Target: Hpt domain protein from Micrococcaceae

Target sequence: MRATTAPLHTLVSTCPGGNSPSTGAHGSSSRPLLDPAVLDKLRADLDDYEEVWRVFVRNFIAALPLKTDRLRLAMTTGDLTGAIDALLSIKTASQQVGAERLAALAGDLELAVREATRDRDPSGVLPWLAAEHLPRILQRAGQTCYILESHLKKTP

Starting binder: MKKKELIKKIFKVIKIFRKRIMEIYDKNAEEDDGSEEERERYYRAALDLLRDFNKEAVKVIRKQ

Predicted structure:
Amino acid sequence: MRATTAPLHTLVSTCPGGNSPSTGAHGSSSRPLLDPAVLDKLRADLDDYEEVWRVFVRNFIAALPLKTDRLRLAMTTGDLTGAIDALLSIKTASQQVGAERLAALAGDLELAVREATRDRDPSGVLPWLAAEHLPRILQRAGQTCYILESHLKKTP
Amino acid sequence: MKKKELIKKIFKVIKIFRKRIMEIYDKNAEEDDGSEEERERYYRAALDLLRDFNKEAVKVIRKQ
Repeated sequence: MRATTAPLHTLVSTCPGGNSPSTGAHGSSSRPLLDPAVLDKLRADLDDYEEVWRVFVRNFIAALPLKTDRLRLAMTTGDLTGAIDALLSIKTASQQVGAERLAALAGDLELAVREATRDRDPSGVLPWLAAEHLPRILQRAGQTCYILESHLKKTP
Repeated sequence: MKKKELIKKIFKVIKIFRKRIMEIYDKNAEEDDGSEEERERYYRAALDLLRDFNKEAVKVIRKQ
């Protein structure tokens, strides 16, 4: 089976630059890194409270490394319940800010964890799933935070 | 800001975020083939986000 590892330098292809993506298959790579409509709607709903949405975004940025660290710890120690809790927390928080790519990756890993542990000891499989999946999740988490910070600086 | 107006603004913001967070919960519960336990986990994650946000939103509104 071929390894289909996306290079770390494919950030240009995920930028909203107006180029149409030529994708024939669905998956986490087909979702935007950040869907600006999610935050735009929140800002519109909070039009008199501009600073509140900024606090919401800053809280996500500050909390995300803690959430991914909890995920890493739970997976490397075989803590199935902790891993699922951390993945759902990451997914839900990512959806709140429009980080659709990160949310999809968390959902994909949650499903992989559930499938891999149906008939197996979690301590035997979770560390290997972490080695396989966490690098991409961490990369997308960093990219998401970087873009969100630029939104905090540029928005009037 | 008068206390009555402050309280009204706080409740309005909380209502907006509660609606958003519950919409995300509903979407996730429908998309996943989730057991009752899985749905409960999504609900807890939604409530944690709401609680954390409400605390910070109150701070911001009080500073105005």

All structures and outcomes here are computed predictions, and none has been tested in the lab.

## Step 1: Positions 17 and 45

What does F17I + A45W do to the starting binder, our first incumbent?

Prediction: The pair ranks worse. On helix 1, the smaller isoleucine keeps target L46 and F56 but loses L42. On helix 2, tryptophan reaches target D85 and S89, while binder Y42 loses target K91. Either mutation could be responsible, and neither is kept.

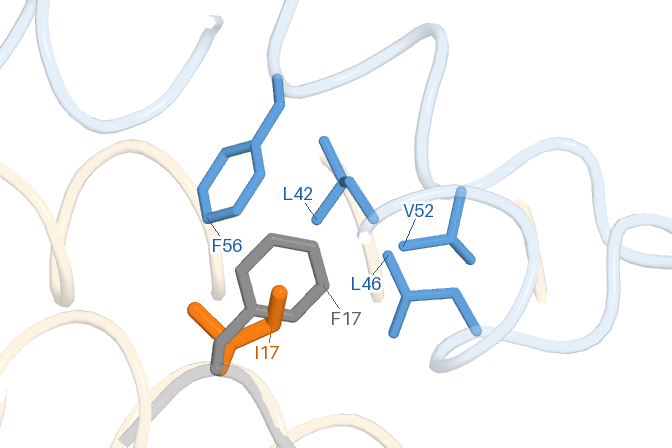
F17I beside target L42, L46, V52 and F56, with the old side chain gray, the new one orange and target residues blue. Each close-up shows one of several predicted models, with close polar atoms joined by dashes; the text follows the consensus of the predictions, so the two can differ.

## Step 2: Position 21

Can helix 1 take a charge with I21E?

Prediction: It is tolerated, with no real change in rank. Isoleucine rests against target Q96, whereas glutamate only grazes it, suggesting that this contact matters little. I21 stays.

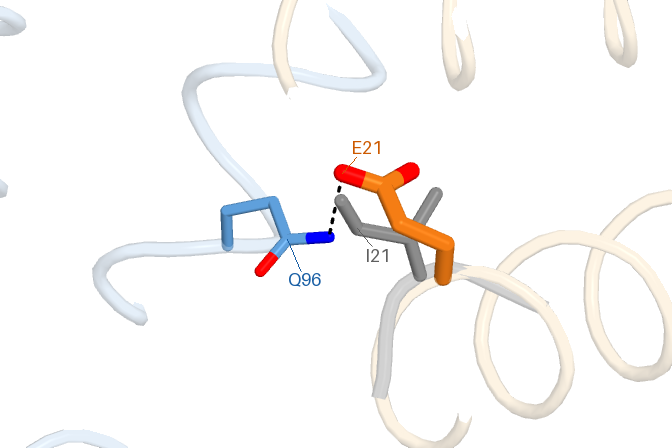
I21E near target Q96, with the old binder laid onto the new pose.

## Step 3: Positions 27 and 42

How does K27R + Y42H fare?

Prediction: It ranks about the same. Arginine on helix 1 forms a salt bridge with target E100, though near the positive target R31. Histidine on helix 2 gives up tyrosine's hydrogen bond to target K91 and most of its contact with L88. The incumbent stands.

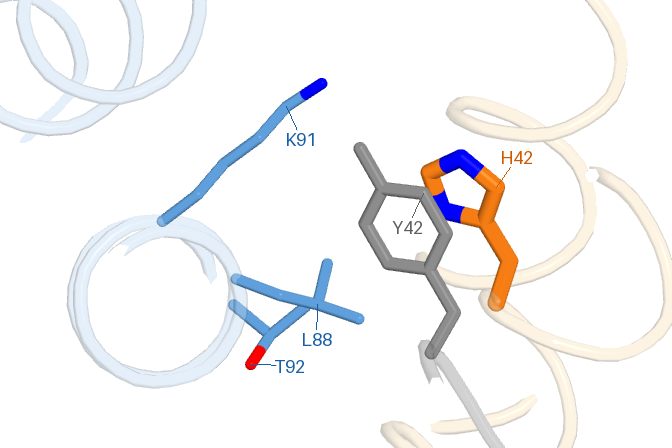
Y42H with target L88, K91 and T92.

## Step 4: Position 16

What happens when I16F puts a ring on helix 1?

Prediction: The design ranks worse. Phenylalanine keeps target D45 and L46 and adds L42, but binder Y42 and F53 lose contact with target K91 and V52, respectively. The extra bulk may shift how helix 2 sits, and I16 is retained.

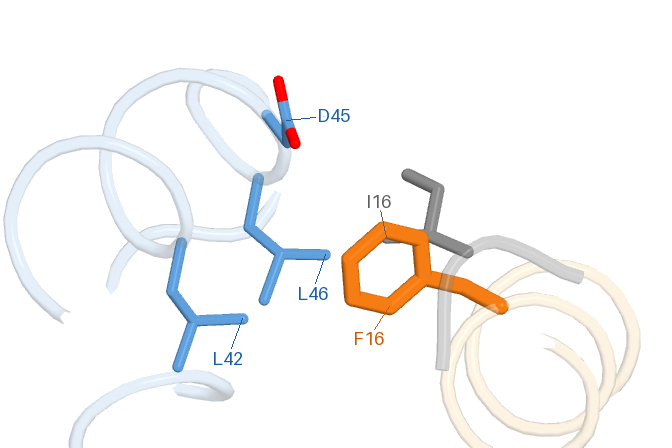
I16F against target L42, D45 and L46.

## Step 5: Positions 9 and 24

What comes of K9L + I24F, both on helix 1?

Prediction: The pair is highly damaging and is dropped. In the incumbent, K9 lies against target Y49, and I24 against target Q95 and Q96. The mutant cannot be placed reliably on the target, so its contacts offer no explanation.

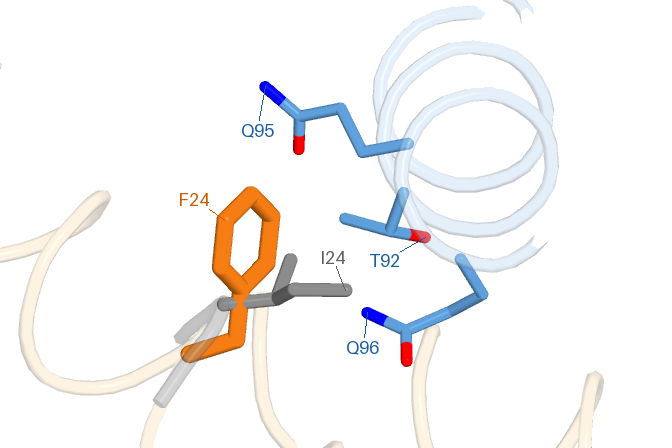
I24F with target T92, Q95 and Q96.

## Step 6: Position 42

What does Y42L do on its own?

Prediction: The rank holds level. Leucine preserves the greasy contact with target L88 but neither touches nor hydrogen-bonds to K91, so that bond appears dispensable. With nothing gained, tyrosine stays.

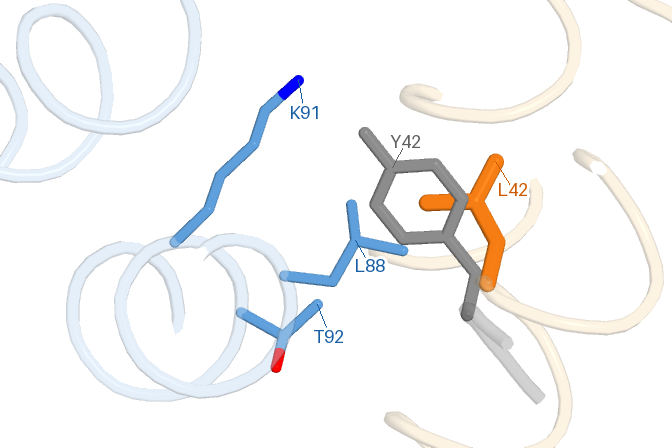
Y42L beside target L88, K91 and T92.

## Step 7: Position 32

What follows from reversing a charge on helix 1 with D32R?

Prediction: It ranks better and becomes the incumbent. Aspartate had no lasting contact, while arginine forms a salt bridge with target E110 and leans on L111. Binder Y42 also gains a hydrogen bond to that glutamate. A long, positive side chain seems to suit this patch, despite target R114 nearby.

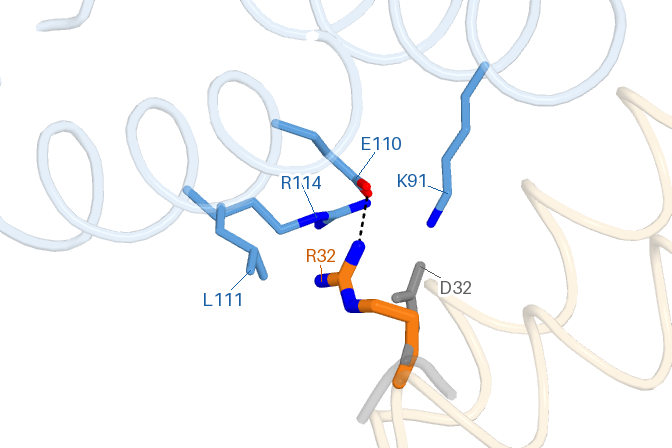
D32R among target K91, E110, L111 and R114.

## Step 8: Positions 17 and 28

How does helix 1 respond to F17I + N28G?

Prediction: The design ranks far worse, and both mutations are discarded. Isoleucine keeps target F56 but loses L42 and L46. Glycine removes the hydrogen bond to target Q95 and may loosen the helix. F17I has now appeared in two worse designs, which casts suspicion on it without isolating it.

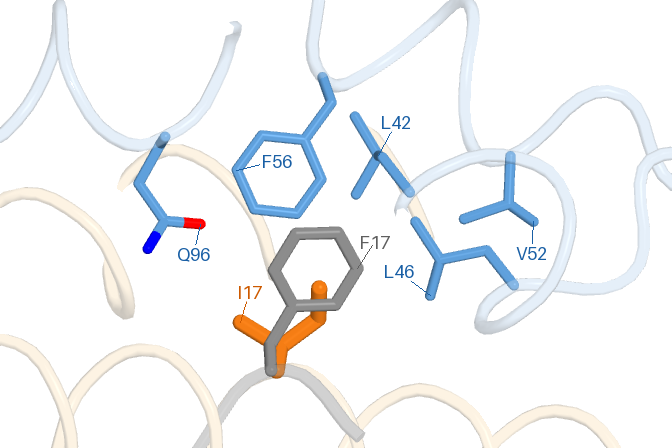
F17I with target L42, L46, V52, F56 and Q96.

## Step 9: Positions 53 and 56

What is the effect of F53N + E56D on helix 2?

Prediction: The pair is strongly advantageous and is carried forward. Asparagine still touches target F56 and adds a hydrogen bond to Q96. Aspartate hydrogen-bonds to target N59, which glutamate only brushed. Target V52 loses the F53 ring but picks up binder F17 and I61, so the smaller residues may let the helices settle more snugly.

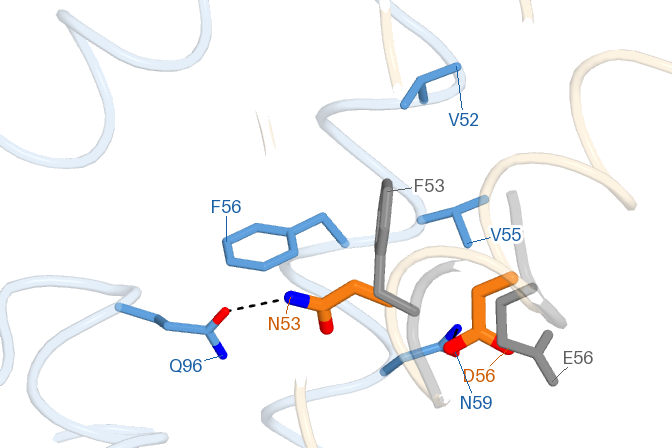
F53N + E56D facing target V52, V55, F56, N59 and Q96.

## Step 10: Position 56

Does D56Q change the picture?

Prediction: Hardly, as it ranks about the same. Glutamine touches target N59 without the hydrogen bond, suggesting that neither that bond nor the negative charge is essential. The incumbent keeps D56.

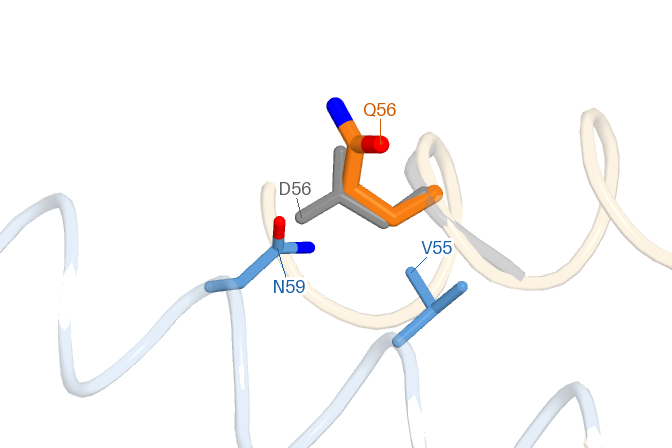
D56Q near target V55 and N59.

## Step 11: Position 16

What does I16K do opposite the acidic target D45?

Prediction: It is damaging and is not adopted. Lysine touches target D45 without forming a salt bridge and loses L46, while binder K12 loses its bridge to target D47. Since phenylalanine also ranked worse, this site seems to favor a compact hydrophobic residue.

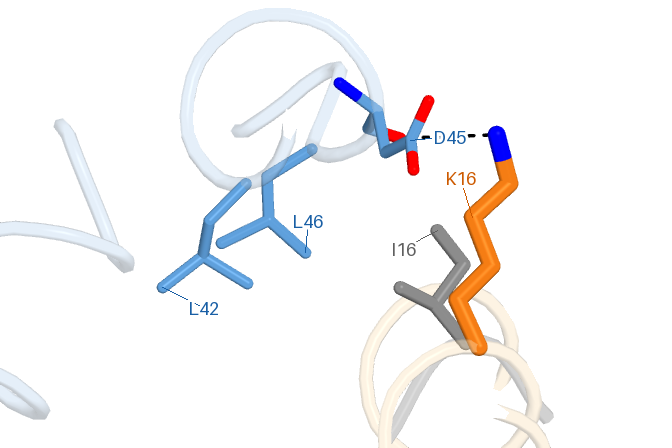
I16K alongside target L42, D45 and L46.

## Step 12: Positions 12 and 34

Where does K12F + G34F leave the design?

Prediction: It ranks better, giving a new incumbent. On helix 1, F12 trades a salt bridge with target D47 for contact with the ring of target Y49. F34, in the binder's loop, makes no consistent target contact. The aromatic pairing is a plausible cause, but the mutations were not tried separately.

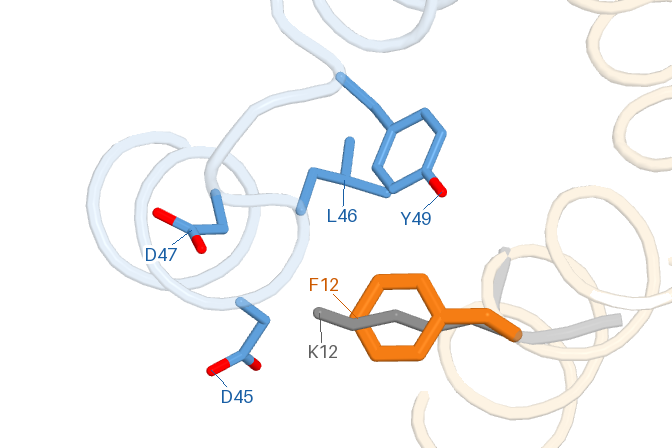
K12F with target D45, L46, D47 and Y49.

## Step 13: Positions 9 and 42

How does K9I + Y42R compare?

Prediction: It is tolerated, ranking level with the incumbent, which stays. Isoleucine touches target Y49 just as lysine did. Arginine keeps target L88 and swaps tyrosine's hydrogen bonds for a salt bridge with E110, but sits near the positive K91, perhaps offsetting any gain.

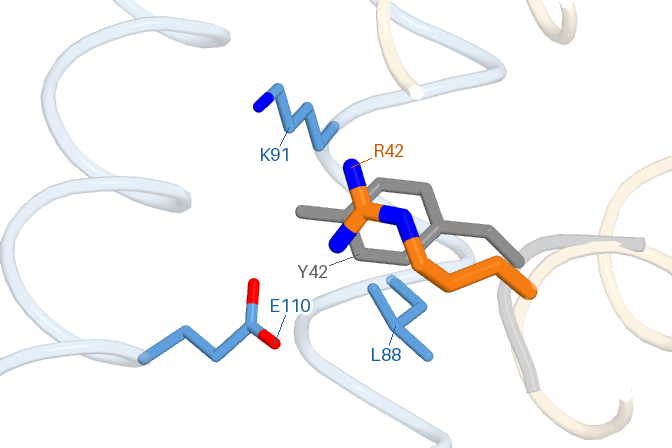
Y42R among target L88, K91 and E110.

## Step 14: Positions 20 and 41

What if R20Q + R41H replaces an arginine on each helix?

Prediction: The rank is essentially unchanged, and the arginines remain. Glutamine loses target L42 but preserves the hydrogen bond to the backbone of target Q96 and bonds to its side chain too. Histidine gives up a salt bridge with target D85, instead touching I84 and L88 and hydrogen-bonding to R114.

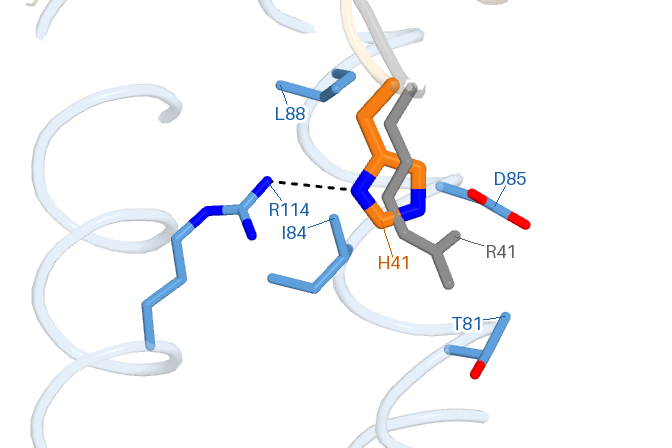
R41H with target T81, I84, D85, L88 and R114.

## Step 15: Positions 28 and 32

What do the helix 1 histidines of N28H + R32H bring?

Prediction: They are severely damaging and are rejected. H28 moves its hydrogen bond from target Q95 to K91. H32, shorter than arginine and mostly uncharged, loses target E110 and L111. That undoes the contacts gained in step 7, although the change at 28 may share the blame.

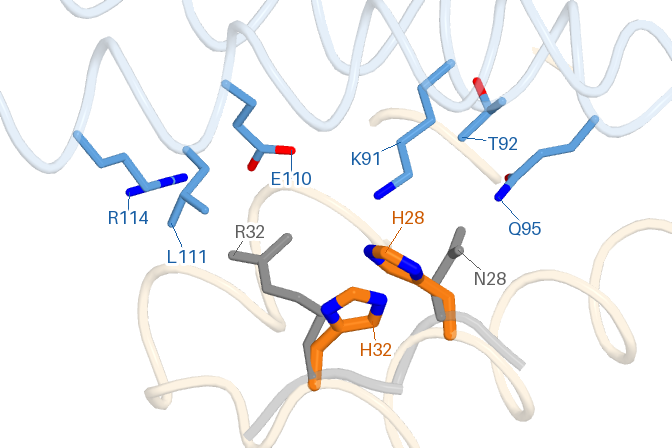
N28H + R32H with target K91, T92, Q95, E110, L111 and R114.

## Step 16: Positions 42 and 45

How does Y42L + A45Q play out on helix 2?

Prediction: It ranks about even, so the incumbent stands. Leucine loses tyrosine's hydrogen bonds to target K91 and E110 and only skims L88. Glutamine reaches further than alanine, lying against target D85, L88 and S89. The effects may cancel, or both may be small.

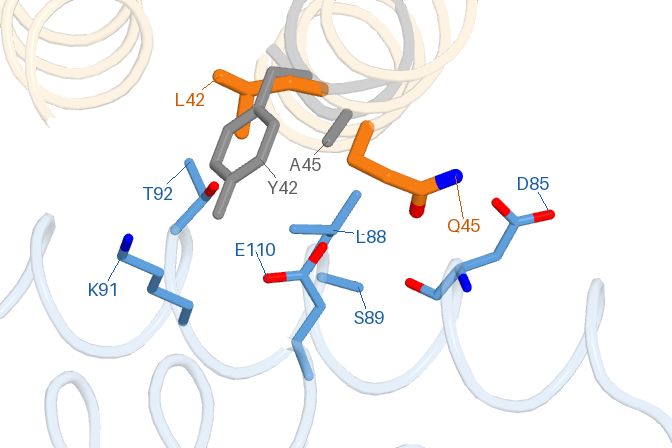
Y42L + A45Q facing target D85, L88, S89, K91, T92 and E110.

## Step 17: Positions 38 and 53

What happens when E38D + N53S shortens two helix 2 side chains?

Prediction: The design ranks worse and is set aside. Aspartate keeps the salt bridge to target R114 but no longer lies against that side chain. Serine loses target F56 and the hydrogen bond to Q96. Lost reach at either position could explain the drop.

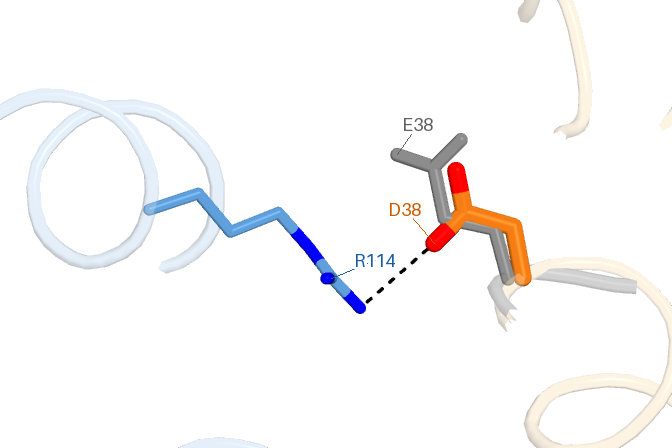
E38D beside target R114.

## Step 18: Positions 45 and 56

What does A45I + D56E do on helix 2?

Prediction: The pair is advantageous and is kept. Isoleucine fits against target D85, L88 and S89, where alanine made little contact. Glutamate, the starting residue at 56, touches target N59 without aspartate's hydrogen bond. On helix 1, F12 shifts from target Y49 to L46. Better filling at 45 is a likely cause, though it was not isolated.

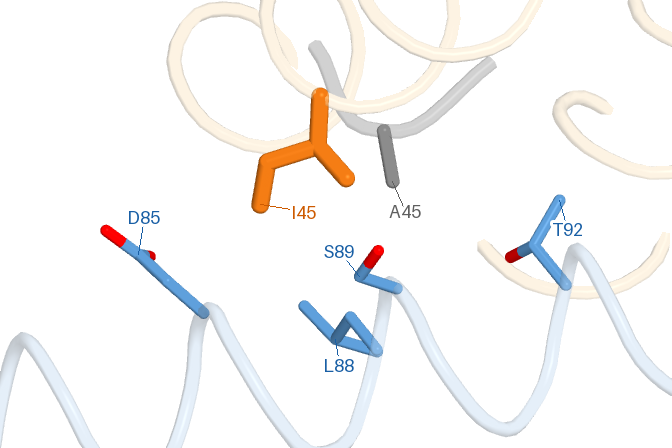
A45I against target D85, L88, S89 and T92.

## The final design

The best design carries K12F + D32R + G34F + A45I + F53N. It ranks far better than the start, and its interface is predicted with confidence.

Final binder: MKKKELIKKIFFVIKIFRKRIMEIYDKNAEERDFSEEERERYYRIALDLLRDNNKEAVKVIRKQ

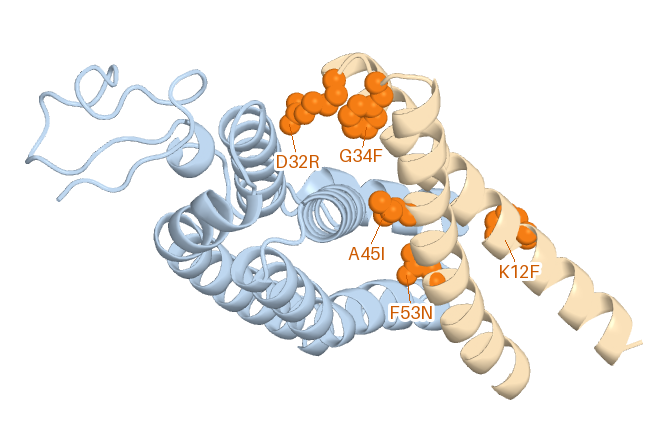
The whole final complex, with the target pale blue, the binder pale orange and side chains that differ from the start as orange spheres.

## What this target wants

The predictions favor a hydrophobic face on helix 1, with binder F12, V13, I16 and F17 covering the patch formed by target L42, L46, V52 and F56. Position 16 does best as isoleucine, and 17 is safest as phenylalanine. Further along, the modelled interface has binder I24 and N28 meeting target Q95, and it benefits from a long, positive R32 reaching target E110 and L111.

On helix 2, the favored design places a medium-sized hydrophobic residue at 45 against target L88, asparagine at 53 beside target F56 and N59, and glutamate at 38 opposite target R114. Evidence for these comes from paired mutations, so individual contributions are uncertain. Binder positions 21, 42 and 56 look permissive, and 20 and 41 accept polar replacements together.

The predictions argue against a ring or a positive charge at 16, and against shortening 38 and 53 together. The steepest drops come with K9L + I24F, F17I + N28G and N28H + R32H, so binder positions 24 and 28, facing target Q95, deserve particular caution.